Mutating a nanobody against a bacterial acyl carrier protein

A tyrosine is the only aromatic residue in the chosen site on this bacterial acyl carrier protein. It lies on a helical face among valines and leucines, with acidic side chains around the edge. All structures and outcomes here came from a structure prediction model, and none was tested experimentally.

Target sequence: MKATVENVKEVIAEAEVLGDASEMKNDIPLRDQGIDSLDVVNVYLLLEEKFDIKIPDEDLSQVRTISDIVEYINKKVD

Starting nanobody: QVQLVESGGGLVQAGGSLRLSCAASGSISGARRLGWYRQAPGKQRELVAAIFGETLGAYADSVKGRFTLSRDNAKNTVYLQMNSLKPEDTAVYYCNVYDGEEYWGQGTQVTVSS

The predicted pose of the binder on its target:
Amino acid sequence: MKATVENVKEVIAEAEVLGDASEMKNDIPLRDQGIDSLDVVNVYLLLEEKFDIKIPDEDLSQVRTISDIVEYINKKVD
Amino acid sequence: QVQLVESGGGLVQAGGSLRLSCAASGSISGARRLGWYRQAPGKQRELVAAIFGETLGAYADSVKGRFTLSRDNAKNTVYLQMNSLKPEDTAVYYCNVYDGEEYWGQGTQVTVSS
Repeated sequence: MKATVENVKEVIAEAEVLGDASEMKNDIPLRDQGIDSLDVVNVYLLLEEKFDIKIPDEDLSQVRTISDIVEYINKKVD
Repeated sequence: QVQLVESGGGLVQAGGSLRLSCAASGSISGARRLGWYRQAPGKQRELVAAIFGETLGAYADSVKGRFTLSRDNAKNTVYLQMNSLKPEDTAVYYCNVYDGEEYWGQGTQVTVSS
């Protein structure tokens, strides 16, 4: 399954209790856009489930922004 | 199947400390998320502390700086050190492990008196 900005934003919205990700910037780190650290943990877990991947600890620096996440996932699902 | 058993709850005065333990019947190495939830009366269960993968730890803002989550893979145990406890921390605390399937403990009561 390919990652897109849209389906990654859907995962982020699902991870936040009342979240709407439509206003998020694609190139700013999630933690700098009002997503707290627990929500980030849940985003990563939901990404693993949706895209059937694992994000090992050494790769976490590659998944800081929505753009990073899309690029990272699409390399993994190839 | 993994079974989780919490311990260490109890009654404590505000400002006090408790250490919760969660013993797993099987390996927790490789779990995708380990954490602690809590549920106060009349409220929804909320995640208060979690580790993603092996090392990425996170905390709810209400407990940050006061609670510390740790793990001991050799003992298959997760810990929650709770310092500077407040009456609003009163809840049943549940250990949670996710490794493709989700496992819950039965919970341990923490009561903080003023």

Residues are numbered sequentially along each chain, without an antibody scheme. The nanobody's CDR2 covered the target's Val41, Tyr44 and Leu60, flanked by CDR1 and CDR3, while framework Leu47 rested on target Leu38. Mutations are always in the nanobody, and the residues they contact belong to the target. Each mutant was compared with the working design, the best so far.

The first mutant combined Ala58→Val and Tyr59→Ile in CDR2. Ala58 lay against Ser37 and Leu38, and Tyr59 formed a backbone hydrogen bond with Ser37. Predicted affinity fell sharply, and no reliable complex emerged. Valine may have crowded a space suited to alanine, though the isoleucine could equally have been responsible.

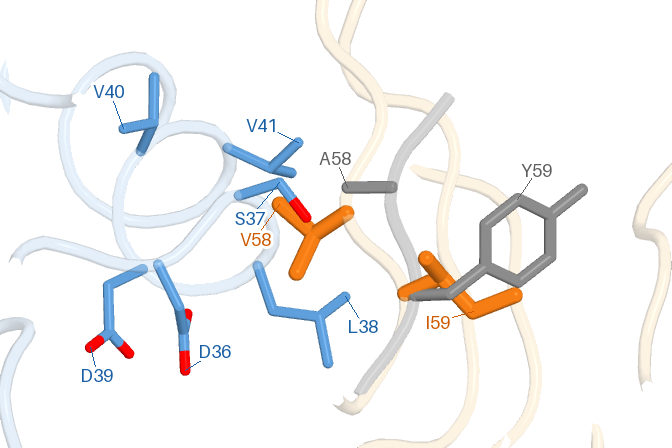
Ala58→Val and Tyr59→Ile overlaid on the earlier pose near target Ser37 and Leu38, with old side chains gray, new ones orange and target residues blue. These views use one predicted model apiece and draw its polar contacts as dashes; the text counts only contacts that most of the models share.

Gly53→Arg in CDR2 was paired with Tyr98→Phe in CDR3. Gly53 grazed Asp57, while Tyr98 packed against Leu45 and Glu49 and hydrogen-bonded to the latter. The mutant scored far below the working design, with its placement uncertain. Phenylalanine lacks the hydroxyl for that bond, and arginine may not fit where glycine did.

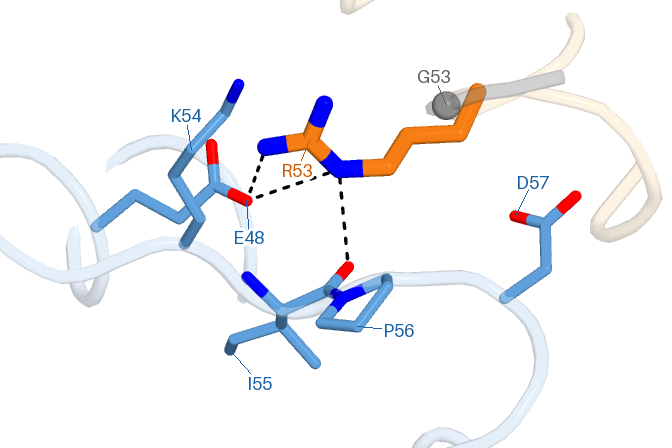
Gly53→Arg near target Pro56 and Asp57.

Glu54→Gln and Leu56→Phe both altered CDR2. The backbone of Glu54 bonded to Asp57, and Leu56 touched Val41, Tyr44 and Leu60. Predicted affinity rose, and this became the working design. Gln54 kept the backbone bond, Phe56 additionally reached Val40, and nanobody Asp61 no longer sat near the like-charged target Asp36. Fuller hydrophobic coverage and less negative charge could both have helped.

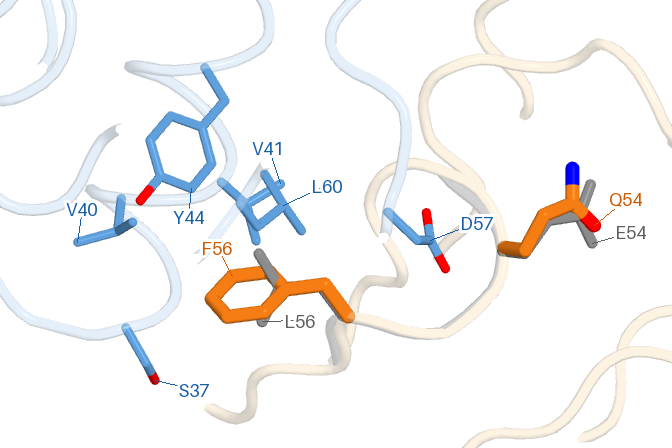
Leu56→Phe and Glu54→Gln with target Val40, Val41, Tyr44, Asp57 and Leu60.

Next came Phe52→Leu with Gln54→Leu. Phe52, in CDR2, spanned Val41, Tyr44, Leu45, Glu48, Ile55 and Leu60, and Gln54 held the backbone bond to Asp57. The pair was predicted to be strongly deleterious, leaving no trustworthy pose. Leucine probably could not cover the ring's broad footprint, although the change at 54 may have contributed.

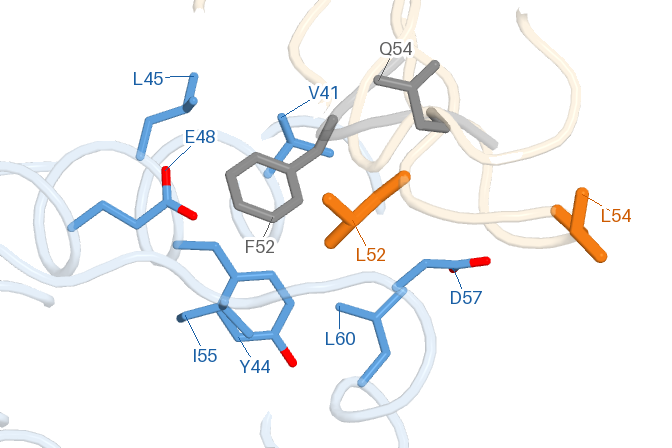
Phe52→Leu and Gln54→Leu with target Tyr44, Leu45, Ile55 and Asp57.

Arg33→Pro was tried with Gly53→Glu. Arg33, in CDR1, lay across Val41 and Leu45 and hydrogen-bonded to Asn42; Gly53 only brushed Asp57. Predicted affinity was much lower, and the binding mode was unresolved. Proline offers neither arginine's reach nor its hydrogen-bond donors, and glutamate would put an acid near Asp57.

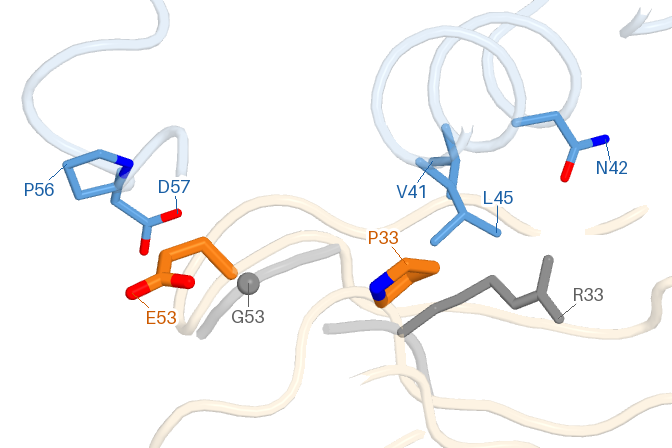
Arg33→Pro and Gly53→Glu with target Val41, Asn42, Leu45 and Asp57.

Tyr59→His accompanied Tyr98→Val. Tyr59 by now made only slight contact with Ser37 and Leu38, whereas Tyr98 still engaged Leu45 and Glu49. These mutations were predicted to be severely damaging, and the model could not place the nanobody with confidence. Losing the ring and hydroxyl at 98 seemed the likelier cause.

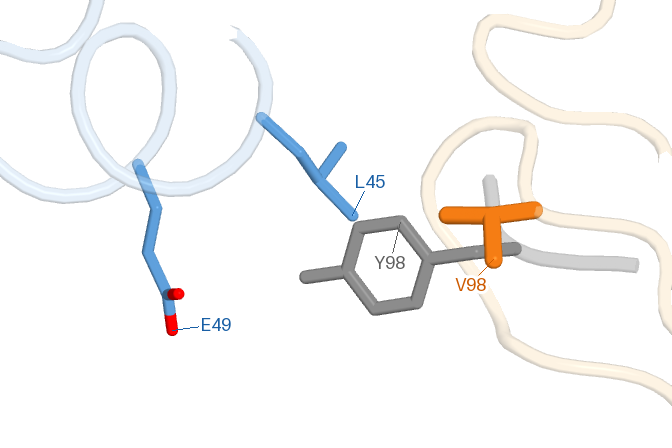
Tyr98→Val beside target Leu45 and Glu49.

Another mutant carried Arg32→Lys, Arg33→Pro, Phe52→Leu and Phe56→Leu. Arg32, in CDR1, formed a salt bridge with Glu48, touched Lys54 and bonded to the Ile55 backbone. Arg33 bonded to Asn42, and the phenylalanines covered the patch around Tyr44. Predicted affinity fell steeply, with no dependable pose. Lysine keeps the charge but lacks arginine's forked hydrogen-bonding group, and leucines cover less surface; no single cause could be separated.

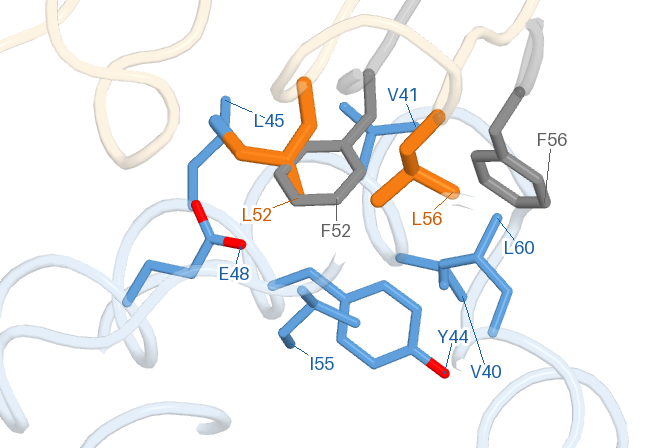
Phe52→Leu and Phe56→Leu over target Val40, Val41, Tyr44 and Leu60.

Arg32→His and Tyr98→Met changed the residues bonded to Glu48 and Glu49, respectively. The mutant scored far below the working design and had no clear binding mode. Histidine is short and mostly neutral, and methionine has no hydroxyl, so both links to the acidic edge were probably weakened.

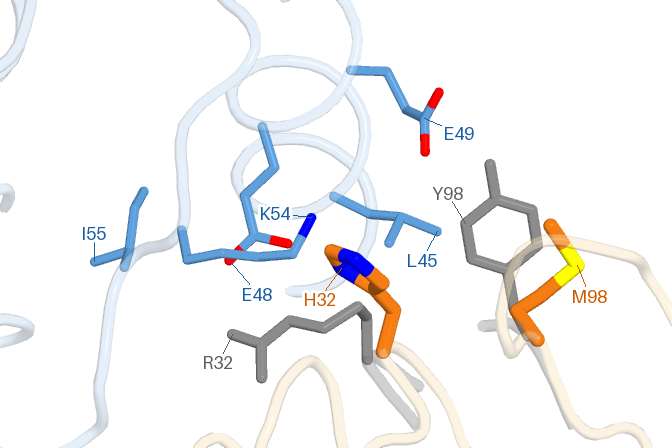
Arg32→His and Tyr98→Met overlaid on the earlier pose near target Glu48, Glu49 and Ile55.

Asp99→Ile and Gly100→Tyr lay in CDR3, where neither original residue touched the target consistently. The pair was predicted to be beneficial and was carried forward. The new residues made no stable contact either, so contacts did not explain the gain. Removing a negative charge near an acidic target was one possibility.

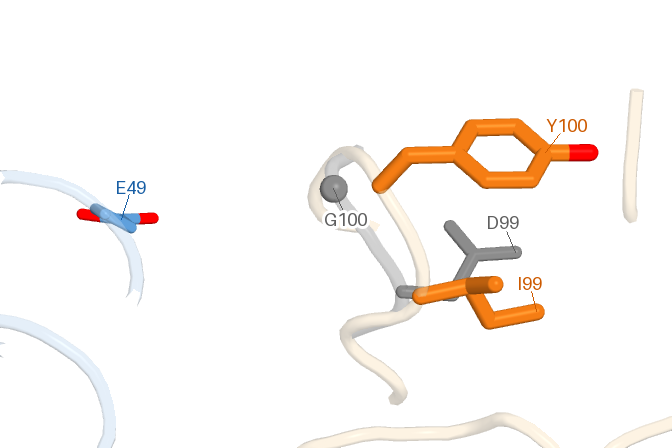
Gly100→Tyr and Asp99→Ile with target Glu49.

Gly30→Asp in CDR1 was combined with Phe52→Tyr. Gly30 had no lasting target contact, while Phe52 filled the hydrophobic patch. Predicted affinity was lower. Asp30 stayed unengaged, and Tyr52 gained a hydrogen bond to Glu48 but lost its packing with Leu45 and Ile55. The bond may not have repaid that loss, and the added acid may also have hurt.

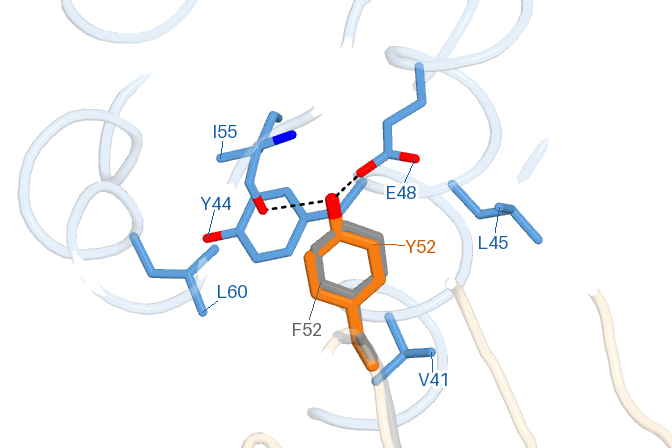
Phe52→Tyr among target Tyr44, Leu45, Glu48 and Ile55.

Leu34→Val, Gly57→Thr, Tyr100→Gly and Glu101→Arg were spread over all three CDRs, at positions without persistent target contact. This mutant scored above the working design and replaced it. None of the new residues touched the target consistently, leaving the cause unclear. Better loop support or the charge reversal at 101 might have helped. With glycine restored at 100, the tyrosine was evidently dispensable in this combination.

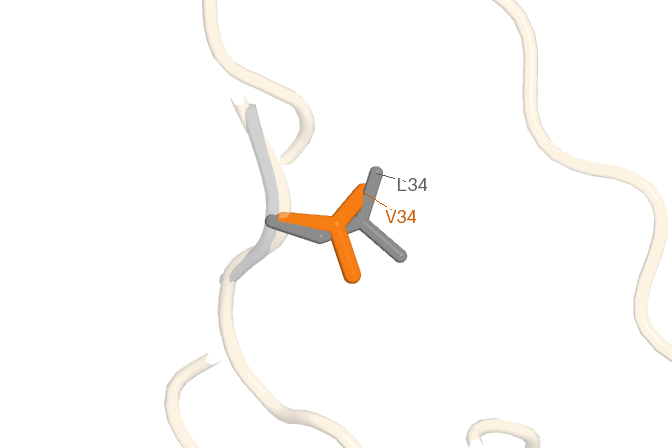
Leu34→Val, with no target residue close enough to be drawn.

Phe52→Arg, Gly53→Asn, Phe56→Val and Tyr98→Phe were then made together. The phenylalanines shared Val41, Tyr44 and Leu60, with Phe56 now also reaching target Arg31. Gly53 skirted Asp57, and Tyr98 bonded to Glu49. Predicted affinity dropped greatly, and no convincing complex formed. Charge on the hydrophobic patch, a smaller side chain at 56 and the missing hydroxyl were all plausible costs.

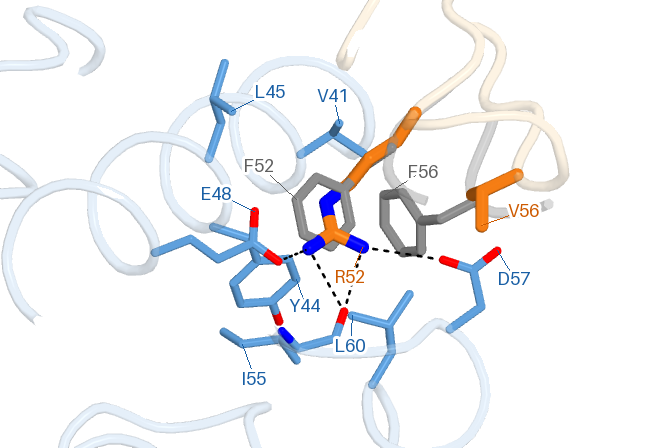
Phe52→Arg and Phe56→Val with target Val41, Tyr44, Leu45 and Leu60.

Phe52→Tyr and Phe56→Tyr added a hydroxyl to each ring on the patch around Tyr44. The combination was predicted to be deleterious. Tyr52 again bonded to Glu48 and lost Leu45 and Ile55, and Tyr56 lost Arg31 and Tyr44, although nanobody Arg32 gained packing against Glu48 and Lys54. Accommodating the hydroxyls probably shifted the rings away from their best fit.

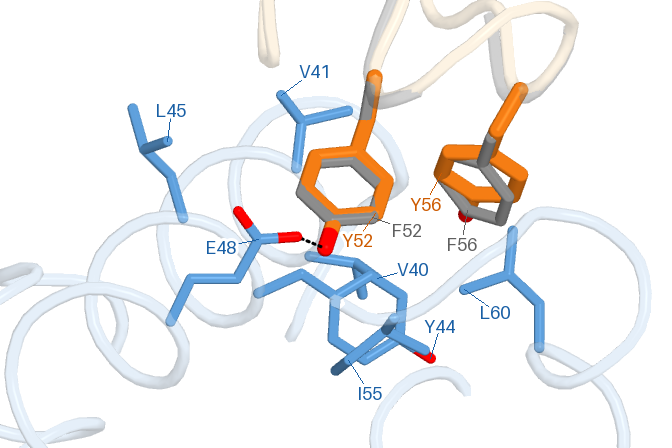
Phe52→Tyr and Phe56→Tyr with target Val40, Tyr44, Leu45, Glu48 and Ile55.

Arg33→Glu, Phe52→Gly, Thr55→Ser and Tyr59→Trp followed. Arg33 bonded to Asn42, Phe52 covered the central patch, Thr55 in CDR2 bonded to Asp57 through backbone and side chain, and Tyr59 lightly touched Ser37 and Leu38. Predicted affinity was far lower, with no settled pose. Deleting the ring at 52 would leave a cavity, and glutamate would add unwelcome charge, but their effects could not be separated from the others.

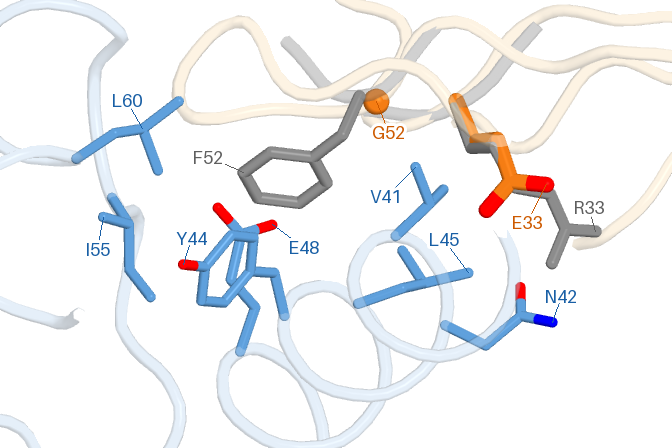
Phe52→Gly and Arg33→Glu overlaid on the earlier pose near target Val41, Asn42, Tyr44 and Leu45.

Phe52→Leu was paired with Thr55→Leu, replacing the ring against Tyr44 and Leu45 and the hydroxyl bonded to Asp57. The model predicted heavy damage and gave no reliable placement. Leucine would likely underfill the first position and cannot supply a side-chain hydrogen bond at the second.

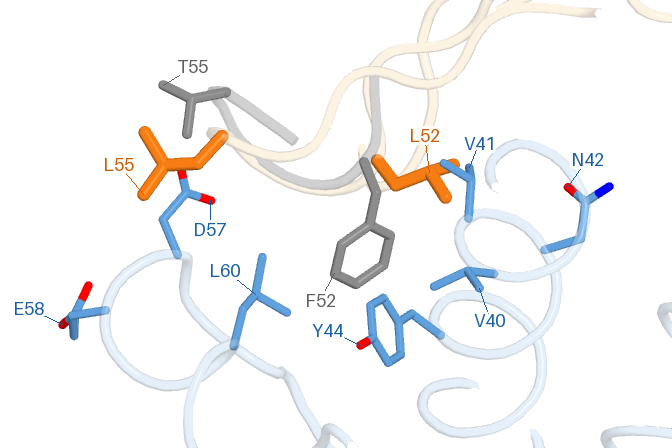
Phe52→Leu and Thr55→Leu overlaid on the earlier pose near target Val41, Tyr44, Asp57 and Leu60.

Arg32→Trp, Gln54→Asn, Thr55→Asn and Tyr59→Ile altered the interface's rim. Arg32 held Glu48 and the Ile55 backbone, Gln54 and Thr55 bonded to Asp57, and Tyr59 grazed Ser37 and Leu38. The mutant scored well below the working design, its pose uncertain. Tryptophan cannot form the salt bridge, and the asparagines may have reshaped the loop beside Asp57.

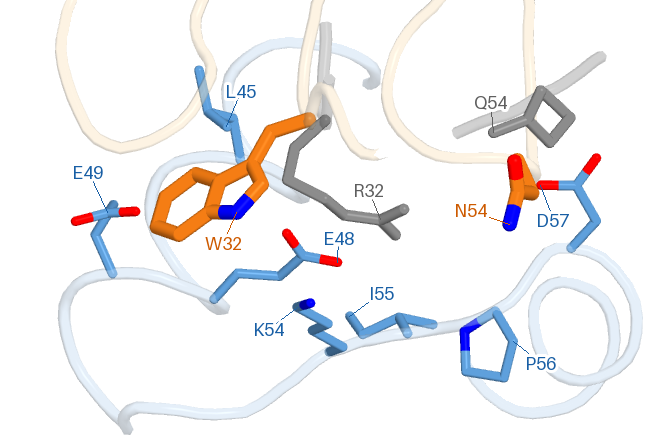
Arg32→Trp and Gln54→Asn overlaid on the earlier pose near target Glu48, Ile55 and Asp57.

Phe52→Leu and Thr55→Phe removed the ring from the hydrophobic patch and put one where threonine had bonded to Asp57. Predicted affinity fell a long way, again without a credible complex. A bulky nonpolar group is a poor partner for aspartate, and it apparently could not make up for the smaller residue at 52.

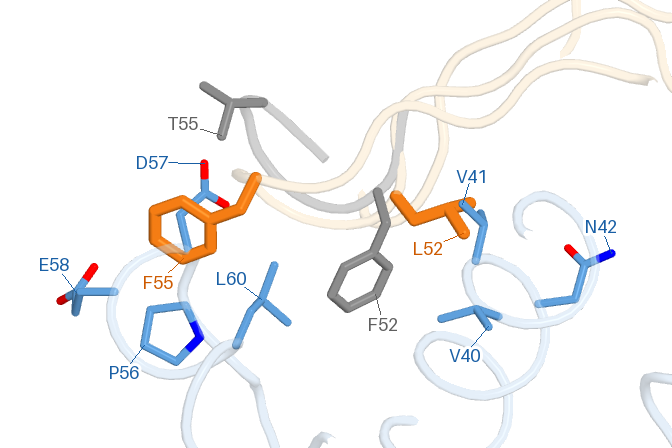
Phe52→Leu and Thr55→Phe overlaid on the earlier pose near target Val41, Asp57 and Leu60.

The best design overall carried Leu34→Val, Glu54→Gln, Leu56→Phe, Gly57→Thr, Asp99→Ile and Glu101→Arg. Its interface was modelled with confidence, and its predicted affinity was much higher than that of the start.

Final nanobody: QVQLVESGGGLVQAGGSLRLSCAASGSISGARRVGWYRQAPGKQRELVAAIFGQTFTAYADSVKGRFTLSRDNAKNTVYLQMNSLKPEDTAVYYCNVYIGREYWGQGTQVTVSS

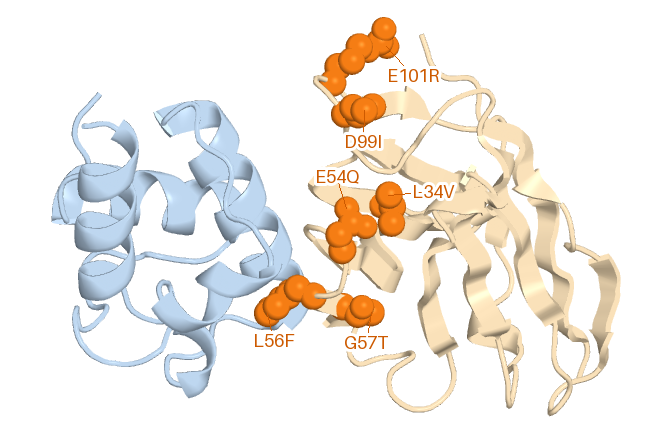
The final complex, with the target pale blue, the nanobody pale orange and side chains that differ from the start as orange spheres.

The predictions favored a hydrophobic center on the binder: Phe52 and Phe56 over the target's Val41, Tyr44 and Leu60, extending to Leu45 and Ile55 on one side and Val40 on the other. Around it they favored hydrogen-bond donors, with Arg32 for Glu48 and the Ile55 backbone, Arg33 for Asn42, Tyr98 for Glu49, and Thr55 and the backbone at 54 for Asp57. Each improvement also removed an acidic residue from the nanobody, which suggests limiting negative charge against this acidic target.

Because every mutant carried several mutations, these preferences remain inferences. The predictions argued against smaller, charged or hydroxyl-bearing replacements for the phenylalanines, against stripping donors from the rim, and, more tentatively, against enlarging Gly53 or Ala58.